Mutating a nanobody against the RelE toxin

The surface that this nanobody covers on RelE, the toxin of a bacterial addiction module, is formed mostly by helices, with a small contribution from a strand. Acidic side chains lie there among aromatic and aliphatic ones. All structures and outcomes below come from computation, so a gain or loss in binding is a prediction and not a measurement.

The target sequence is: MKVIWTPQALQDSEAIWEYLVTKNPVAAVKMDELFETAAERLIEFPYMGHAGEISGTLEVFPHENYRLVYEVSGESVWILALVHTSQLWPPVK

The starting nanobody is: QVQLQESGGGLVQAGGSLRLSCTVSGRLGLSGVLGWFRQAAGKGREFVAAMFWHRPTTYHTDSVKGRFTISKDSAKNTMYLQMNSLKPEDTAVYYCAHAKNPLGVTDPEKYDNWGQGTQVTVSS

Predicted complex (target, then binder):
């Protein structure tokens, strides 16, 4: 079982980094570490997440303010998005 | 463990060009930064350039002033340093290195993993 970050999830992580780093660089680093740790735990426990808002996805909360959306496909866990809890999810059609 | 290996150094005449390569392996991290440093004889390691591996942001020192360009090819797990308009004062051992985040990106003490280095010699 391996973890794969989609281009969208990497873009989300960059946006979160840019938001946090101007306010508190140490907090920005810690947040990335929480995202990495949550993703790594999914290697061992791929189904630990709750059923996601989008059918076929699962979700965990690496931090109280961020939702990590993923799916399990084949022998891989695909990280699909990182979403702040104040953001609309799923997006409107 | 992050592993790094430089290549592409050599002897070149002033005004010439070289492209250095840094092949990387291991888990670099979401905030992972790869940097180029150089060390001339009798001097400390000097920051040249750096970039995020997973993000488009780059960091450059003013000391190379548009002569050097950092880039990557993710498919080959390789970072590059394109060095143009080389001068004798660019003579040094060039190192690539990895840091887990960009805090203190110009400080060699913030980098946890280093390549073996590649010699660049610029003759007059």

Residues are numbered sequentially along each chain, without an antibody numbering scheme. In the starting model, the binder's CDR1 loop lies against target Trp5, Asp32, Glu36 and Glu40. CDR2 meets target Ser13, Glu14, Trp17 and Asp32, and CDR3 covers target Trp17, Pro25 and Val29. Each mutant is made from, and compared with, the best design so far, called the current lead.

The first mutant combines F52Y in CDR2 with L103R in CDR3, and the predicted result is a large loss of binding relative to the current lead. Binder Phe52 originally rests on target Trp17, and binder Leu103 on target Pro25 and Val29. The mutations bring a hydroxyl group and a charge to these nonpolar contacts. Either could be costly, but the mutant cannot be placed reliably on the target, so its contacts are unknown.

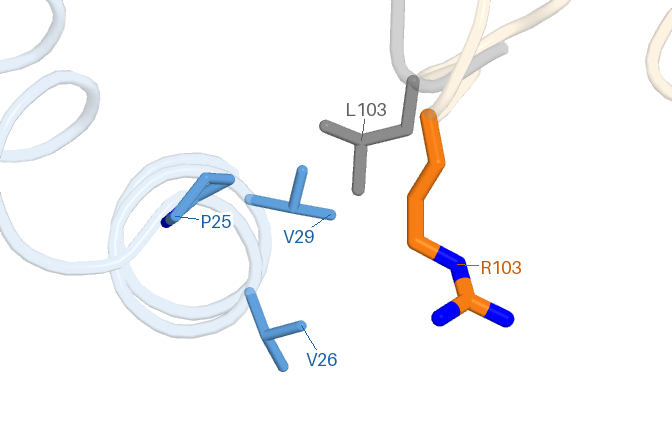
L103R near target Pro25, Val26 and Val29, with the mutant laid onto the earlier pose; in the close-ups, old side chains are gray, new ones orange and target residues blue. Dashes in these pictures mark polar contacts in a single prediction; the description keeps to bonds found in a majority of the models.

After L30H and T57N, the binder is expected to hold the target far more loosely than the current lead does. Binder Leu30 nestles among target Trp5, Asp32 and Glu36, whereas Thr57 only grazes target Glu18. No dependable pose emerges for the mutant. Putting a polar ring in place of the well-surrounded leucine is the likelier cause, although the mutations are not separated.

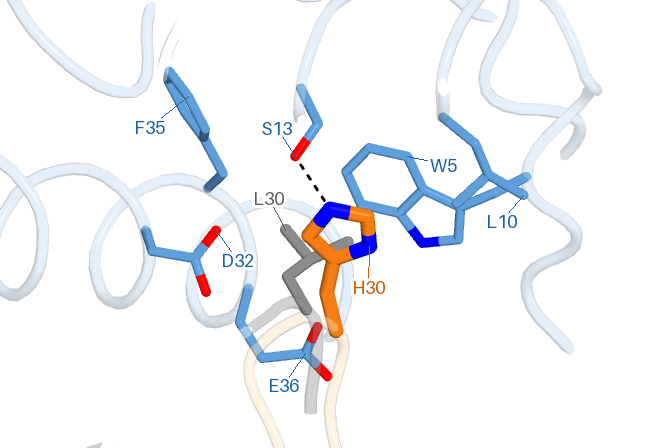
L30H among target Trp5, Leu10, Ser13, Asp32, Phe35 and Glu36.

Set R55H against the current lead, and the predicted advantage goes to the lead. Binder Arg55 hydrogen-bonds to target Ser13, lies along Glu14 and Trp17, and forms a salt bridge with Asp32. Histidine retains contact with Trp17 but offers Asp32 only a hydrogen bond and loses Ser13 and Glu14. The site seems to prefer a long, positively charged side chain to a short, largely neutral one.

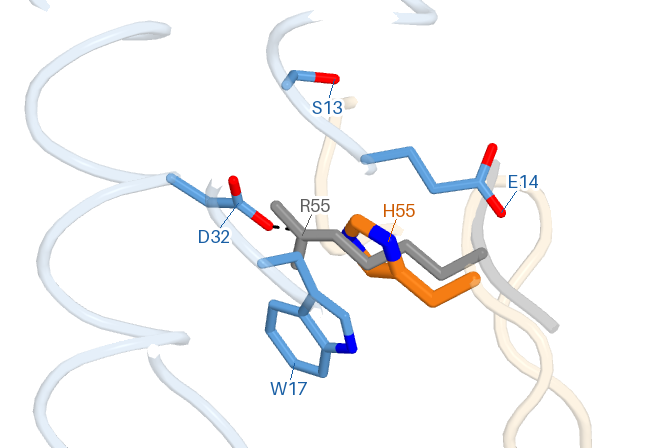
R55H with target Ser13, Glu14, Trp17 and Asp32, the old binder laid onto the new pose.

For the P56K mutant, computed binding is on a par with the current lead. Binder Pro56 leans against target Glu14. Lysine, which has the backbone NH that proline lacks, makes a backbone hydrogen bond to that residue instead, but its charge forms no salt bridge. One contact has apparently been traded for another of similar worth, and the lead is unchanged.

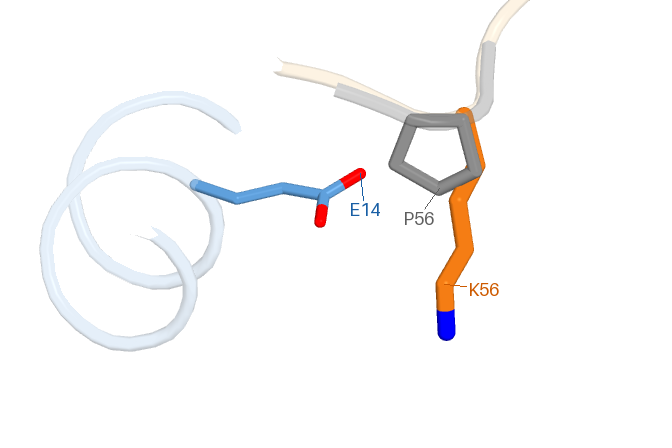
P56K beside target Glu14.

With F52Y and L103Y together, the modelled grip on the target is much weaker than that of the current lead. No trustworthy pose shows what becomes of binder Phe52's contact with target Trp17, or Leu103's with Pro25 and Val29. Tyrosine may be too bulky or polar at either site. Because F52Y also appears in the first mutant, it could account for both losses.

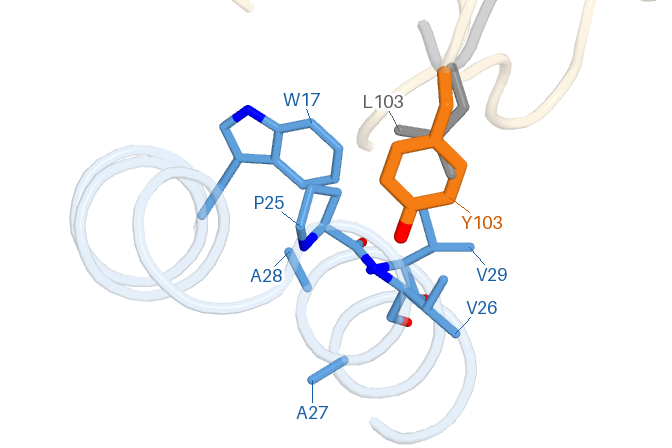
L103Y near target Trp17, Pro25, Val26 and Val29, with the mutant laid onto the earlier pose.

Between L103M and the current lead, the prediction favors the lead. Binder Leu103 touches both Pro25 and Val29 of the target, but methionine keeps only Pro25. Binder Asn101 also leaves Val29, although Pro102 gains contact with it. Since both side chains are nonpolar, the branched shape of leucine probably fits this patch better.

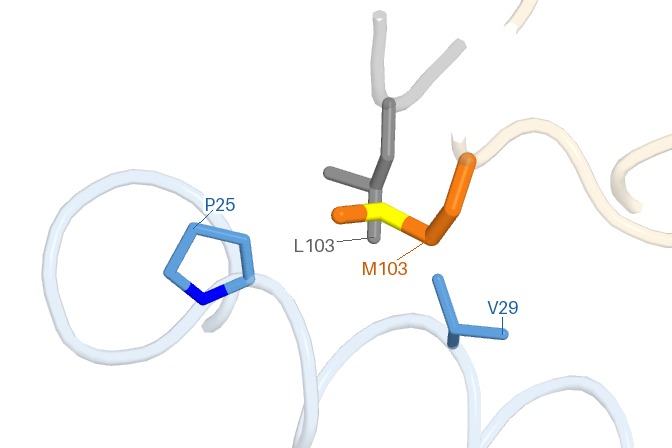
L103M with target Pro25 and Val29.

The next mutant carries R27D and G29H, and its predicted binding falls far below that of the current lead. Binder Arg27 forms a salt bridge with target Glu40, while Gly29 just brushes Glu36. Aspartate would put a negative charge beside these glutamates. Repulsion is a plausible explanation, but the mutant's pose is uncertain and the histidine may contribute.

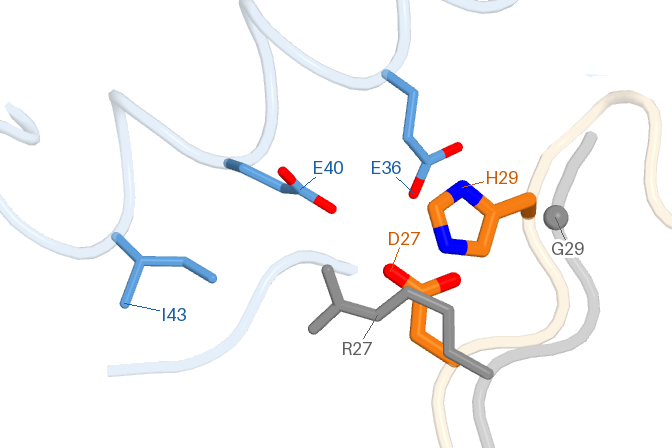
R27D and G29H near target Glu36, Glu40 and Ile43.

After R55K and P56S, the binder is predicted to hold on more tightly than the current lead does. Binder Lys55 gives up arginine's hydrogen bonds to target Ser13 but preserves the Asp32 salt bridge and the packing against Glu14 and Trp17. Where proline merely touched Glu14, Ser56 hydrogen-bonds to it through both backbone and side chain. Binder His54 also meets target Leu10. The benefit cannot be assigned to either mutation alone, and both are carried forward in the new lead.

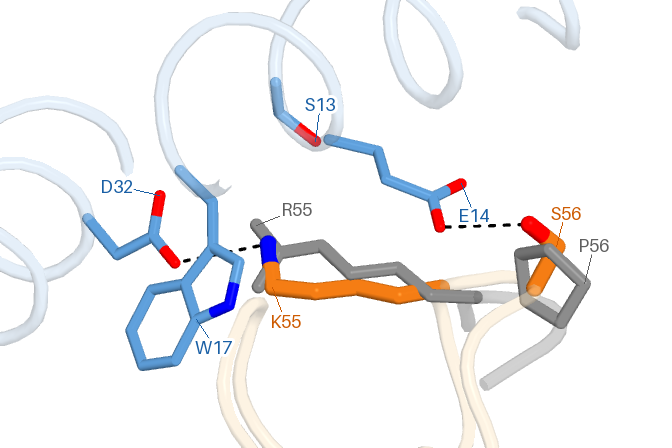
R55K and P56S with target Ser13, Glu14, Trp17 and Asp32.

Compare F52R plus K100G with the current lead, and the lead has the computed advantage. Binder Arg52 abandons target Trp17, on which phenylalanine rested, for a salt bridge with Glu14. Binder Lys55 also turns to Glu14, losing Trp17 and Asp32, and Ser56 loses its backbone hydrogen bond. The new salt bridges seem to disrupt a better arrangement. Position 100 makes no lasting contact before or after, though glycine could loosen CDR3.

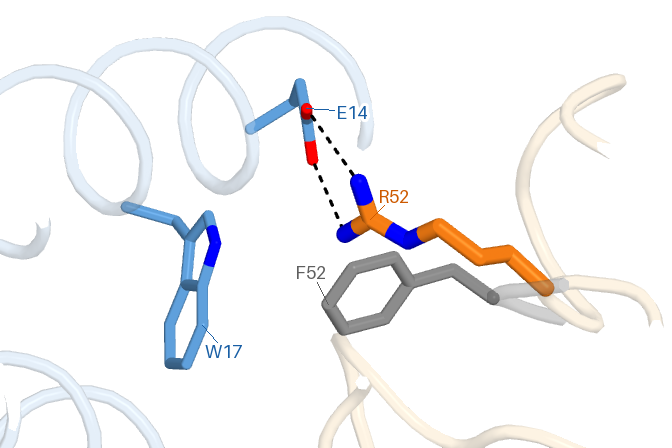
F52R with target Glu14 and Trp17.

For the mutant with G29R and D107N, the prediction is a gain in binding over the current lead. Where binder Gly29 hardly reached target Glu36, arginine lies along it and forms salt bridges with Glu33 and Glu40. Binder Arg27 switches its own salt bridge from Glu40 to Glu36. Position 107 has no steady contact in either form, so the arginine is the likelier source, although removing a negative charge may also help against an acidic surface. Both mutations pass into the new lead.

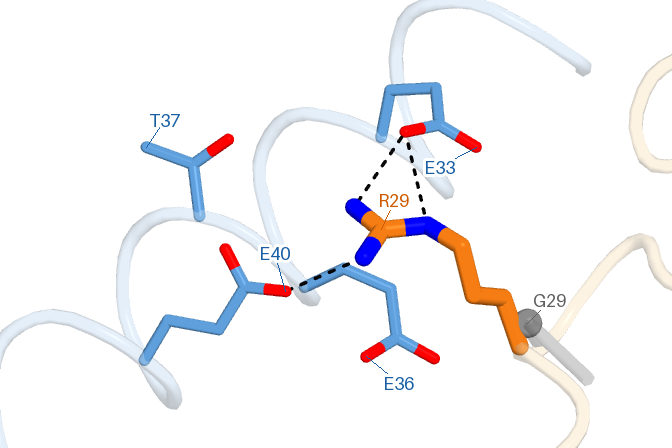
G29R with target Glu33, Glu36, Thr37 and Glu40.

After F52M alone, the binder is expected to grip the target more firmly than the current lead does. Binder Met52 rests on target Trp17 as phenylalanine did, and Asn101 replaces Pro102 against target Val29. These contacts do not clearly explain the gain, but an aliphatic chain may settle against the indole more easily than a rigid ring. This mutant becomes the lead.

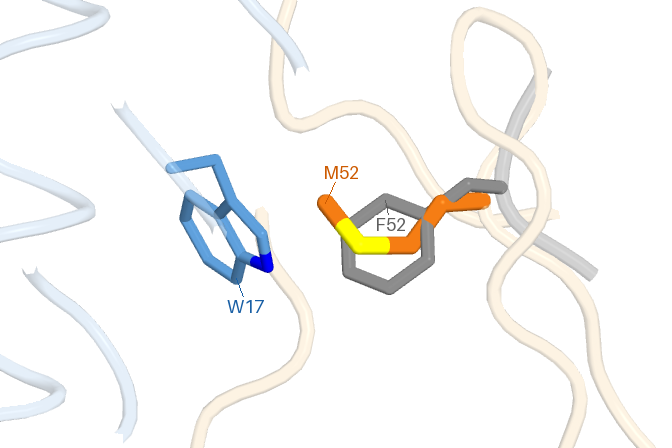
F52M against target Trp17.

When R29G with M52Q is weighed against the current lead, predicted binding favors the lead. Restoring binder Gly29 removes the salt bridges from that position to target Glu33 and Glu40, and Arg27 returns from Glu36 to Glu40. Gln52 still touches target Trp17, but with a polar amide in place of methionine's nonpolar tip. Both changes could contribute.

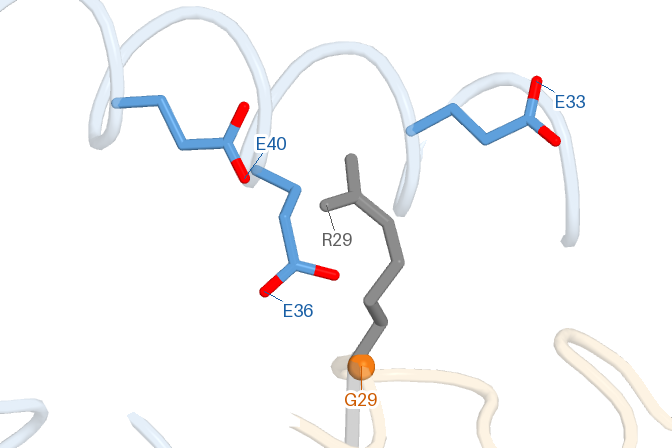
R29G with target Glu33, Glu36 and Glu40.

The combination of L30Q and K55R gives a large predicted loss relative to the current lead. By now, binder Leu30 contacts target Trp5, Ser13, Asp32, Phe35 and Glu36. Glutamine keeps only Asp32 and the backbone hydrogen bond to Glu36. Arg55 retains lysine's links to Trp17 and Asp32 and bonds to Ser13 and Glu14, though binder His54 leaves Leu10 and Ser56 loses its backbone bond. As arginine is accommodated in the starting design, the lost hydrophobic packing at position 30 is the stronger suspect.

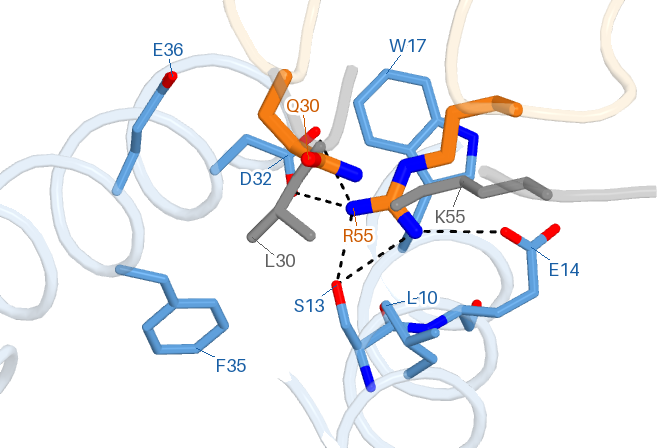
L30Q and K55R with target Leu10, Ser13, Glu14, Trp17, Asp32, Phe35 and Glu36.

After H54F and S56T, the modelled hold is looser than that of the current lead. Binder Phe54 touches target Leu10 as histidine did, and Thr56 keeps serine's hydrogen bonds to Glu14 while adding some packing. These local contacts do not explain the loss. Binder Leu30 does lose packing with target Ser13 and Glu36, so the extra bulk may shift the binder slightly.

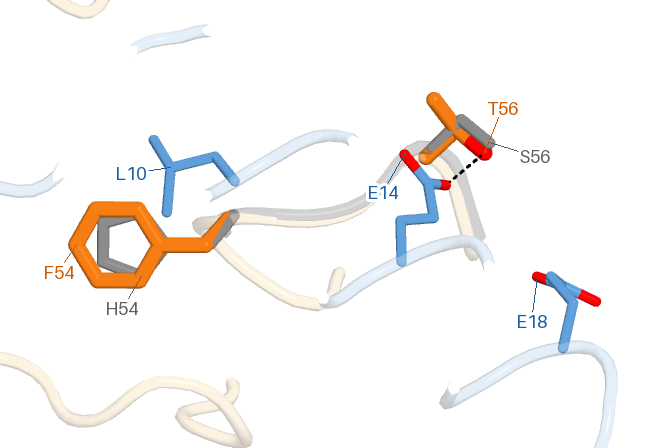
S56T and H54F with target Leu10, Glu14 and Glu18.

M52L against the current lead is a predicted tie. Binder Leu52 lies on target Trp17 just as methionine does, and the other contacts are unchanged. This suggests that a medium-sized aliphatic side chain suffices, with no special need for sulfur. The lead keeps Met52.

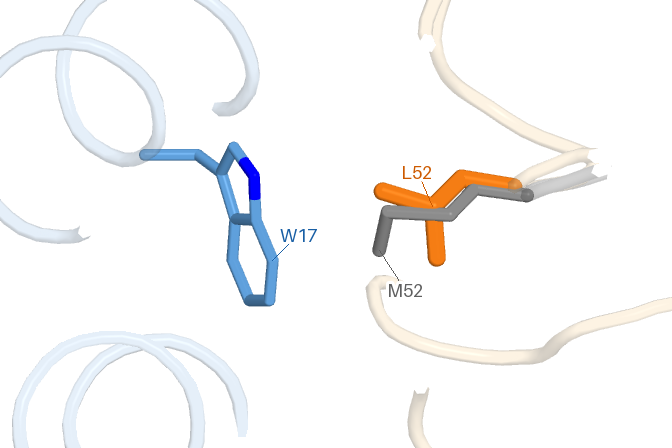
M52L against target Trp17.

The S56R mutant is likewise computed to bind about as well as the current lead. Binder Arg56 keeps the backbone hydrogen bond to target Glu14 and exchanges serine's side-chain bond for packing. Like lysine before it, it forms no salt bridge, so positive charge appears to add little here. Ser56 is retained.

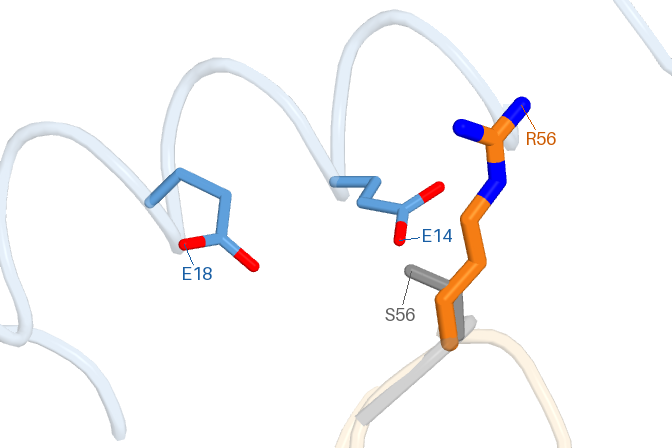
S56R near target Glu14 and Glu18.

With R29F and S31A, the binder is predicted to hold the target far more weakly than the current lead does. Binder Phe29 cannot reproduce arginine's salt bridges to target Glu33 and Glu40, and it only skims Glu36. Ala31 touches target Asp32 but lacks the hydroxyl through which serine bonds to it. Binder Arg27 reaches Glu40 again, yet the combined loss of polar partners for these carboxylates probably outweighs that.

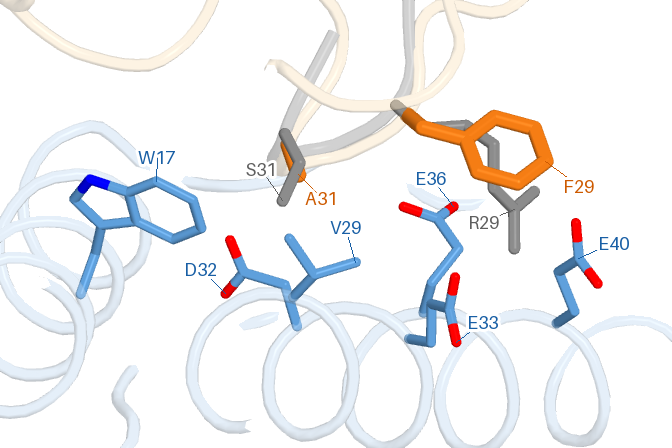
R29F and S31A with target Trp17, Val29, Asp32, Glu33, Glu36 and Glu40.

The best design overall carries G29R, F52M, R55K, P56S and D107N. Its modelled interface is confident, and it is predicted to bind far better than the starting nanobody.

Its sequence is: QVQLQESGGGLVQAGGSLRLSCTVSGRLRLSGVLGWFRQAAGKGREFVAAMMWHKSTTYHTDSVKGRFTISKDSAKNTMYLQMNSLKPEDTAVYYCAHAKNPLGVTNPEKYDNWGQGTQVTVSS

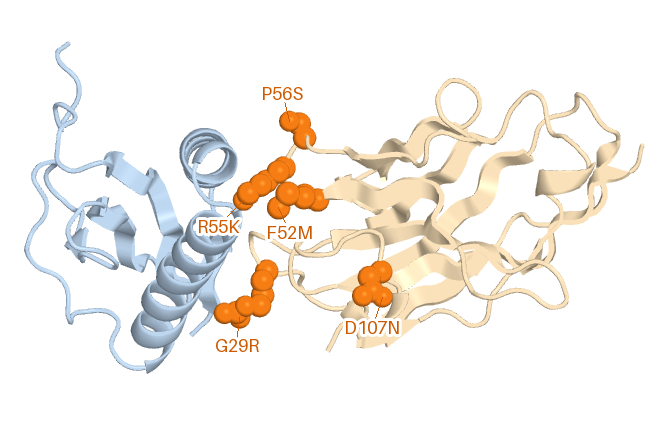
The whole final complex, with the target pale blue, the binder pale orange and side chains that differ from the start as orange spheres.

Against this target, the predictions favor positive charge where it can reach a carboxylate without disturbing its neighbors. Binder Arg27 and Arg29 serve the cluster of target Glu33, Glu36 and Glu40, while Lys55 reaches past Trp17 to Asp32. Ser31 supplies a hydrogen bond to Asp32, and position 56 bonds through its backbone to Glu14, accepting serine or arginine about equally.

The predictions also favor aliphatic side chains on the nonpolar patches: binder Leu30 against target Trp5 and Phe35, methionine or leucine at 52 against Trp17, and Leu103 against Pro25, Val26 and Val29. On their own, histidine at 55 and methionine at 103 are disfavored. Evidence from paired mutations, which is less certain, argues against polar residues at 30 and 52, arginine or tyrosine at 103, added bulk at 54 and 56 together, and acidic or nonpolar replacements for the CDR1 side chains that face the target's carboxylates.